Researcher: The target is a polyhydroxyalkanoic acid system family protein: MATIRVVRKHGLTQAKAKLAAEKMAKDLHRRFDLVCTWDDDYCRFERSGLNGNMRVDKEEITLDVKLGFLLSAVAPSIERAIHEELDELVGEPGAKAPKAAPKASPKAAAKPSSKRKG

The starting design is a 92-residue minibinder: GEEEEEDEEEEREFIKIAKELAKKMEEMFEALESGDEDKFIKAAREFMELWAKFREAIRRHPERKEFREFEKIFKHMFKRRFERVLERRKKQ

Predicted starting complex, target first:
């Protein structure tokens, strides 16, 4: 019986991380018929052959999944799918994050050529 | 006894098919992302053959709900993976 644990630094505000986790939980419910129960920043999900939990704190999202023996046969694929869902929701670990954030500067409105119509 | 031996063999066969399906799924999507048409076609053909065997195993064991639950989860995982690969290729 395989167990998958994924810990992902989210780099978001806690509110955004919670929204991302809620979206993931809704997706899991819709796609996999998982029963999801929230208690504050902790979500428990389960169904026949698969159960687990997801915890959101200020820095990380932690997902623990226990697989029945059949799903354990494809545990690597399930783990990859979890990482890809988290990448979509909170960004890849290790900073593919757009660091070129000269945002502060842009008074973006500073428009040398007046294009920003809206 | 004989019933236990047959049940073990059938589970082992289903698990073997499931592992091969997952392997071919990964190969298909890796090829799709890289644009390797030959690898994609080969993996996709093998995947479809395995899928047929997988469906037949489910049909042979209608009492084993866990086989159908595995199918449901695997199909959703496949579909989600396909969607993400297409999105990544669209951005590239």
């Amino acid at each position: 019986m395989a167990t998958i644990r994924v810990v992902r630094k989210h780099g978001l505000t806690q509110a955004k991380a919670k929204l991302a986790a809620e979206k993931m939980a809704k997706d899991l419910h819709r796609r996999f018929d998982l029963v999801c129960t929230w208690d504050d920043d902790y979500c428990r999900f389960e169904r026949s052959g698969l159960n687990g939990n997801m915890r959101v704190d200020k820095e990380e999202i932690t997902l623990d999944v226990k697989l029945g023996f059949l799903l354990s046969a494809v545990a690597p694929s399930i783990e990859r799918a979890i990482h890809e869902e988290l990448d979509e929701l909170v960004g890849e670990p290790g900073a593919k994050a757009p660091k070129a954030a000269p945002k502060a500067s842009p008074k973006a409105a500073a428009k040398p050529s007046s294009k920003r119509k809206g | 006894g004989e019933e236990e031996e047959e049940d073990e063999e059938e589970e082992r066969e289903f698990i073997k098919i499931a592992k091969e399906l997952a392997k071919k799924m990964e190969e298909m999507f890796e090829a799709l992302e890289s644009g390797d048409e030959d690898k994609f076609i080969k993996a996709a053909r093998e995947f479809m053959e395995l899928w047929a065997k997988f469906r037949e195993a489910i049909r042979r064991h209608p009492e084993r709900k866990e086989f159908r639950e595995f199918e449901k989860i695997f199909k959703h995982m496949f579909k989600r993976r396909f969607e993400r690969v297409l999105e990544r290729r669209k951005k590239q």

Where do they meet?

Modeller: The binder's first and third helices cover a hydrophobic patch including the target's Phe32, Phe69, Leu70, Leu71 and Val74, bordered by charged residues. All structures and binding effects here are computed, with no experimental test.

Researcher: The first variant changes the binder's Lys19 to Gln, Glu26 to Gln, Glu30 to Ala and Asp38 to Lys. Lys19 touches target Ala73, Glu26 pairs with target Arg80, and the others lack steady contacts. Does this strengthen or weaken the complex?

Modeller: Neither, in the prediction. Gln19 still touches Ala73, while Gln26 only grazes Arg80, so that salt bridge seems dispensable in this combination.

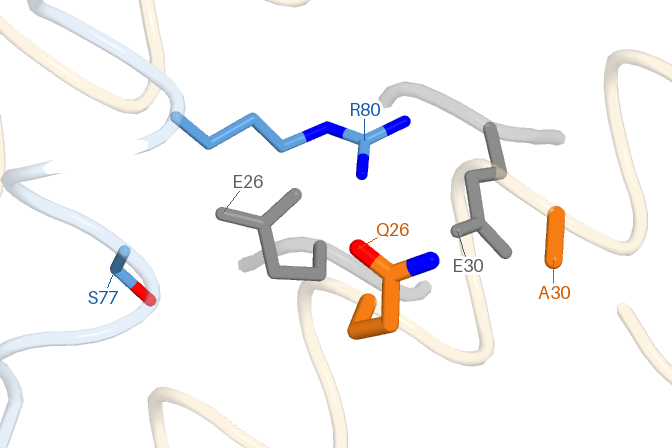
Glu26 to Gln and Glu30 to Ala beside target Ser77 and Arg80, with old side chains gray, new ones orange and target residues blue. Each close-up shows one of several predicted models, with close polar atoms joined by dashes; a bond that most other predictions lack is treated as absent in the text.

Researcher: Phe67 rests on target Leu70. Can a Phe67 to Asn variant out-bind the starting design?

Modeller: No, it is predicted to fall far short, with no reliable placement on the target. A small polar amide probably cannot replace the ring against leucine.

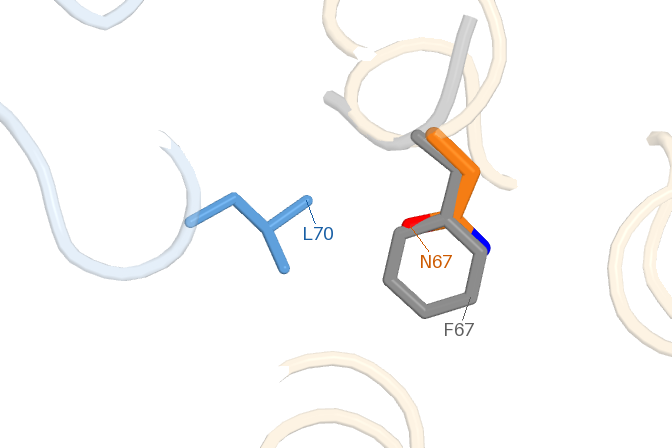
Phe67 to Asn beside target Leu70.

Researcher: Which direction does binding move with Glu26 to Pro, at the salt bridge to target Arg80?

Modeller: Sharply downward in the model, and the pose becomes uncertain. Since glutamine was tolerated here, proline disrupting the first helix is a likelier cause than the lost charge.

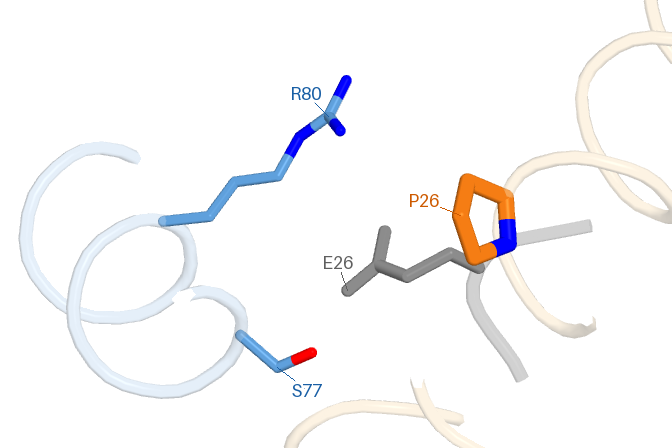
Glu26 to Pro beside target Ser77 and Arg80.

Researcher: Lys19 touches target Ala73, and Glu30 has no steady partner. Tell me what Lys19 to Val with Glu30 to Ile does to affinity.

Modeller: It lowers predicted affinity, leaving no dependable pose. Both new side chains branch close to the backbone, which may suit the helix poorly, but their effects cannot be separated.

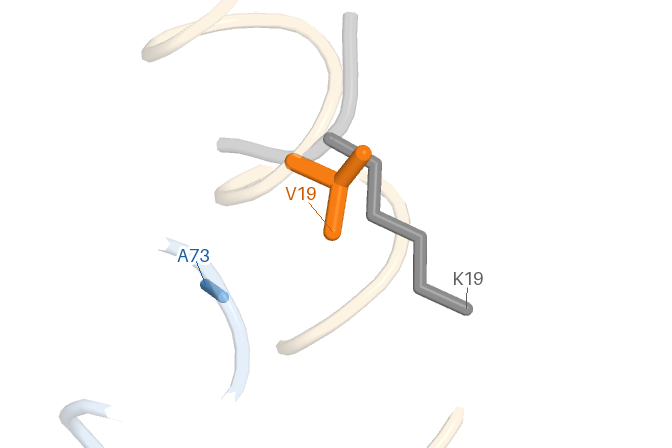
Lys19 to Val beside target Ala73.

Researcher: Would you expect Lys19 to Tyr, Glu26 to Tyr, Glu69 to Gln and Ile73 to Trp to help engagement? The originals meet target Ala73, Arg80, Arg47 and the Phe32, Arg47 and Leu71 cluster, respectively.

Modeller: No, I expect them to hinder it greatly. No convincing complex emerges. Three large rings may crowd the interface, and two salt-bridging charges disappear.

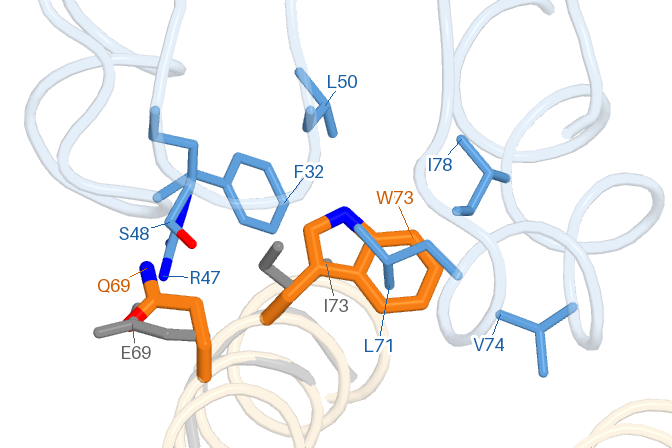
Ile73 to Trp and Glu69 to Gln, laid onto the earlier pose near target Phe32, Arg47 and Leu71.

Researcher: Met25 grazes target Ser77, next to the binder's Glu26 bridge with target Arg80. Does Met25 to Leu with Glu26 to Gln strengthen or weaken the complex?

Modeller: It weakens the modelled complex, and the placement is unclear. The earlier tolerance of Gln26 casts suspicion on Leu25, though that swap is never tried alone.

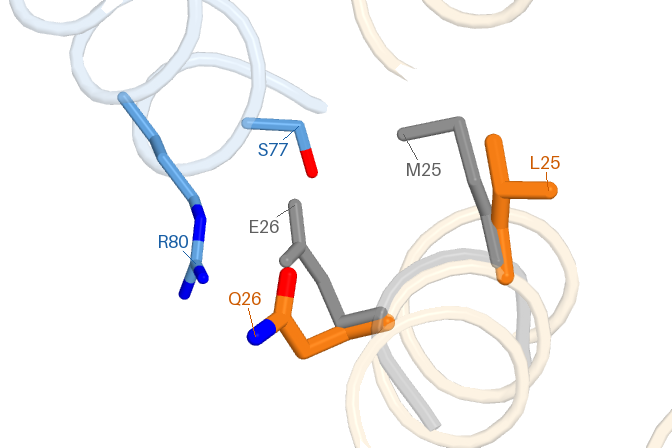
Met25 to Leu and Glu26 to Gln, laid onto the earlier pose near target Ser77 and Arg80.

Researcher: Phe14 lies against target Leu70. Can a Phe14 to Met variant out-bind the starting design?

Modeller: Yes, it is predicted to, and becomes the best design so far. Met14 only brushes Leu70, but the binder's Phe54 now reaches that leucine, and its Glu66 shifts from Leu70 to target Phe69. Flexible methionine may let the neighbours settle better, despite a lost hydrogen bond and salt bridge elsewhere.

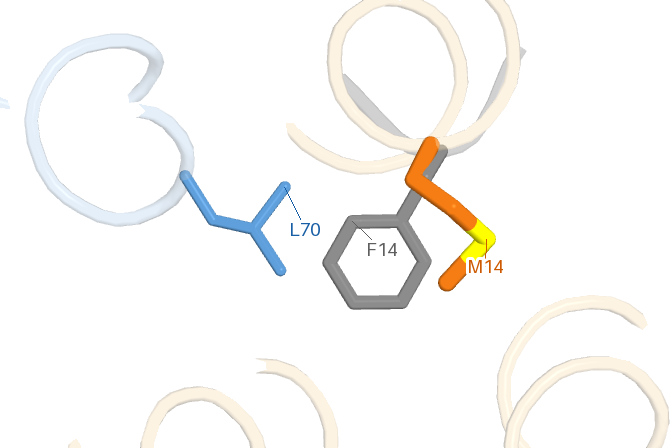
Phe14 to Met beside target Leu70.

Researcher: Keeping Met14, which direction does binding move with Glu11 to Leu, Ala18 to Gly, Phe67 to His and Glu87 to Arg? Glu11 touches target Phe69, Ala18 skims Leu70, Ala73 and Val74, Phe67 covers Phe69 and Leu70, and Glu87 has no steady contact.

Modeller: Steeply downward, by prediction, with no trustworthy pose. A more polar residue at 67 echoes the asparagine result, but glycine could also loosen the first helix.

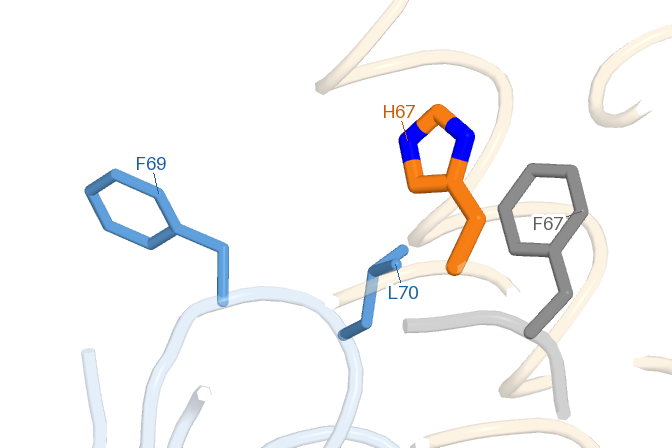
Phe67 to His beside target Phe69 and Leu70.

Researcher: The binder's Arg81 lies against target Arg80, despite their like charges. Tell me what Arg81 to Asp does to affinity.

Modeller: Computed affinity drops greatly. Asp81 forms a salt bridge with Arg80 but also sits near target Glu84. That repulsion and the loss of arginine's long packing surface may outweigh the new pair.

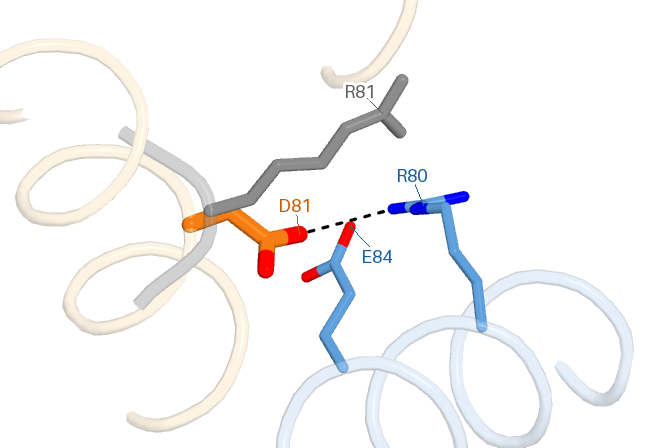
Arg81 to Asp beside target Arg80 and Glu84.

Researcher: Phe70 sits on target Leu70, Leu71 and Val74, and Phe74 grazes Val74. Would you expect Phe70 to Tyr with Phe74 to Tyr to help?

Modeller: No, they should hinder engagement severely, and the model finds no settled pose. Burying hydroxyls against this greasy surface is probably costly, though either swap could be responsible.

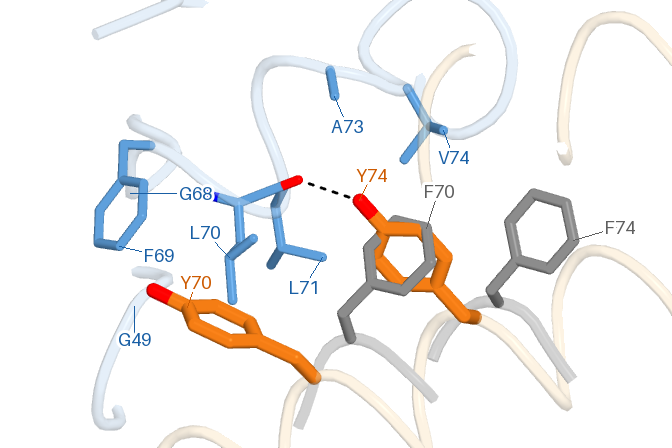
Phe70 to Tyr and Phe74 to Tyr near target Leu70, Leu71 and Val74.

Researcher: The binder's Glu33 makes no lasting target contact. Does Glu33 to His strengthen or weaken the complex?

Modeller: Predicted binding stays about the same. Histidine finds no steady partner either, which likely explains the indifference.

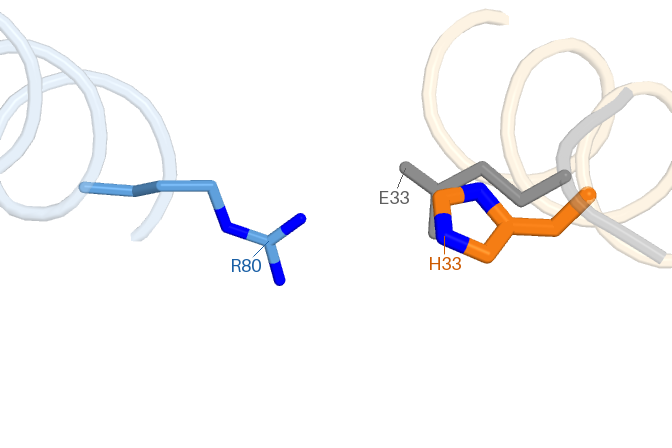
Glu33 to His, with target Arg80.

Researcher: Lys75 has no steady contact, while His76 touches target Arg31 and Phe32. Can Lys75 to Gln with His76 to Gln out-bind the best design so far?

Modeller: Yes, by a large predicted margin, so both swaps are kept. Gln76 holds on to Phe32 but leaves Arg31, and Gln75 has no regular partner. These contacts do not explain the gain.

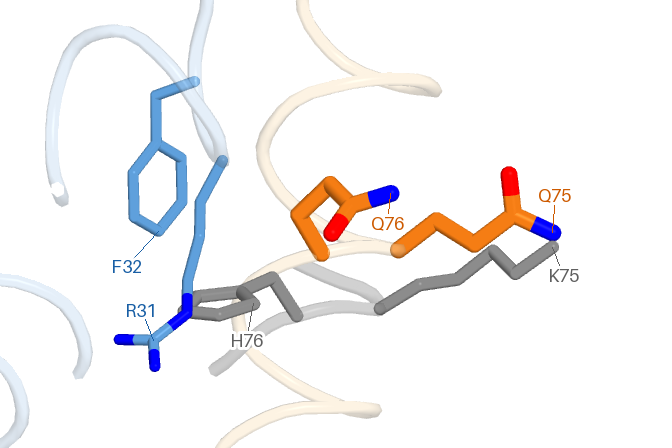
His76 to Gln and Lys75 to Gln near target Arg31 and Phe32.

Researcher: Which direction does binding move with Glu37 to Tyr and Met77 to Leu? Glu37 has no steady contact, and Met77 meets target Ser77, Ile78 and Ala81.

Modeller: Far downward in the prediction. Leu77 trades Ala81 for target Val74, and Tyr37 stays off the interface. The binder's Arg84 loses its bridge to target Glu85, though another bridge forms nearby, so the cause is unclear.

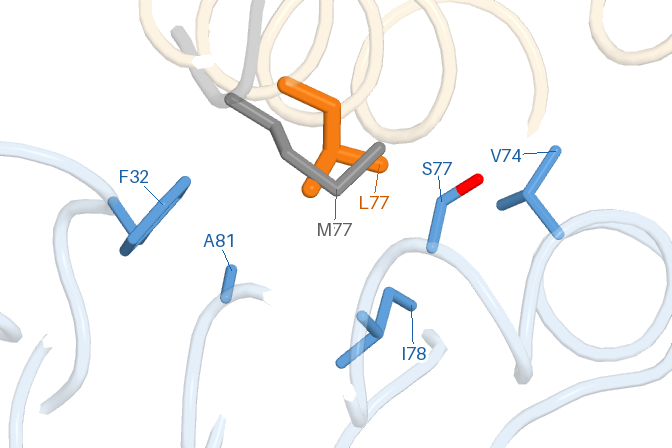
Met77 to Leu among target Val74, Ser77, Ile78 and Ala81.

Researcher: Tell me what Ile15 to Tyr, Ile73 to Tyr, Met77 to Leu and Phe82 to Tyr do to affinity. Ile15 touches target Phe69; Ile73 touches Phe32, Arg47 and Leu71; Met77 touches Ser77, Ile78 and Ala81; Phe82 has no steady partner.

Modeller: They raise predicted affinity, and all four carry forward. Tyr15 adds target Ser72 and Ala73, and Tyr73 adds Leu50 and Ile78. Leu77 makes only light contact, and Tyr82 nothing steady. The binder's Glu26 and Gln76 gain hydrogen bonds to target Ser77 and Asp33, respectively. Broader aromatic coverage plausibly helps, though no swap is isolated. Leu77 is evidently tolerable in this company.

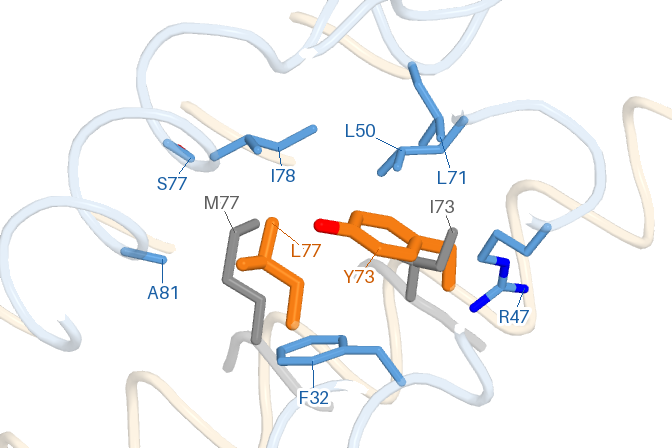
Ile73 to Tyr and Met77 to Leu near target Phe32, Arg47, Leu50, Leu71 and Ile78.

Researcher: Leu77 now brushes target Phe32, Ser77, Ile78 and Ala81. Would you expect Leu77 to Arg to help?

Modeller: No, I expect a large setback. Arg77 hydrogen-bonds to Ser77, touches Ala81 and pairs with target Glu84. However, the binder's Tyr73 loses target Arg47 and Leu50, and its Glu26 loses the Ser77 bond. The long charged chain seems to disturb more valuable contacts than it makes.

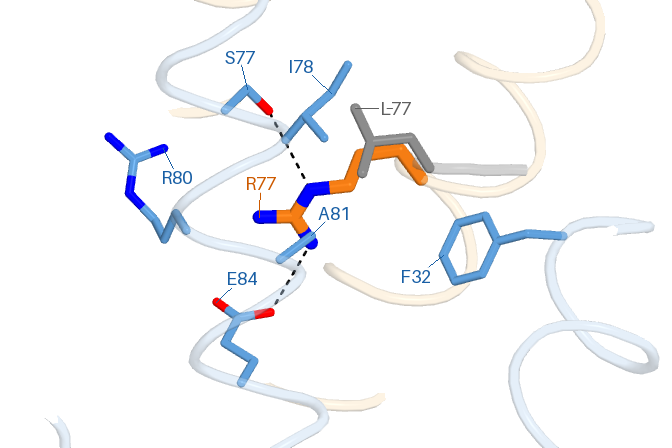
Leu77 to Arg near target Ser77, Ala81 and Glu84.

Researcher: Trp51, in the binder's second helix, has no steady target contact. Does Trp51 to Met strengthen or weaken the complex?

Modeller: Neither, as modelled, probably because Met51 also stays away from the target. The swap is not kept.

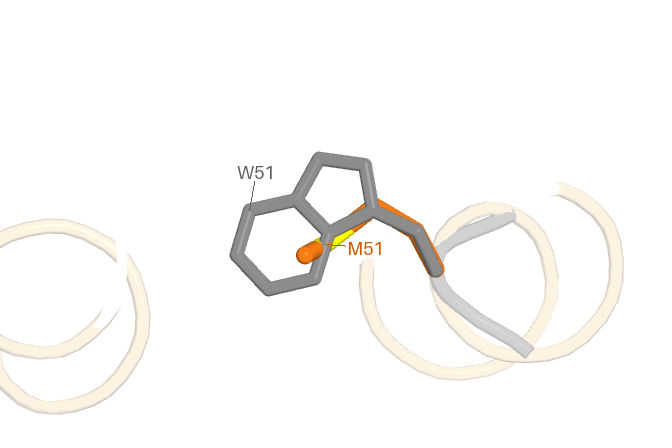
Trp51 to Met, with no target residue close enough to draw.

Researcher: Which design is best overall?

Modeller: The one carrying Met14, Tyr15, Tyr73, Gln75, Gln76, Leu77 and Tyr82. It is predicted to bind far better than the start, with a confidently modelled interface: GEEEEEDEEEEREMYKIAKELAKKMEEMFEALESGDEDKFIKAAREFMELWAKFREAIRRHPERKEFREFEKYFQQLFKRRYERVLERRKKQ

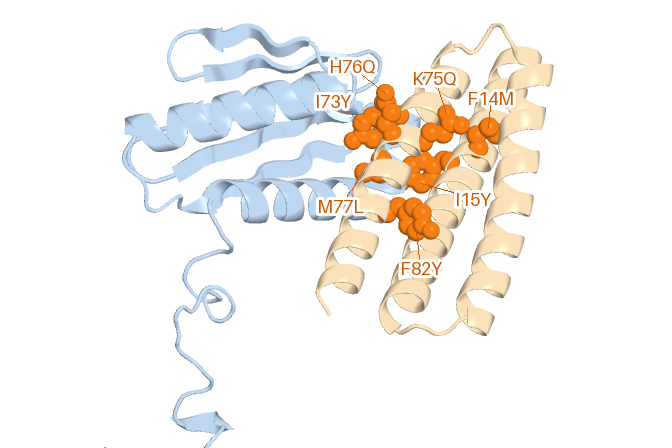
The final complex, with the target pale blue, the binder pale orange and changed side chains as orange spheres.

Researcher: What does this target want from a binder?

Modeller: The predictions favor a hydrophobic centre, with the binder's Phe67, Phe70 and Phe74 over target Leu70, Leu71 and Val74, and flexible Met14 alongside. Binder tyrosines at 15 and 73 extend the coverage toward target Ala73 and Leu50. Position 76 suits glutamine, and 77 an uncharged, hydrophobic side chain. At the edge, the binder's Arg80, Arg81 and Arg84 pair with target Glu84, Glu85 and Glu88.

They disfavor polar replacements in the phenylalanine cluster, proline in the first helix, aspartate at binder position 81 and arginine at 77. A new salt bridge seems a poor trade when it costs the packing around it.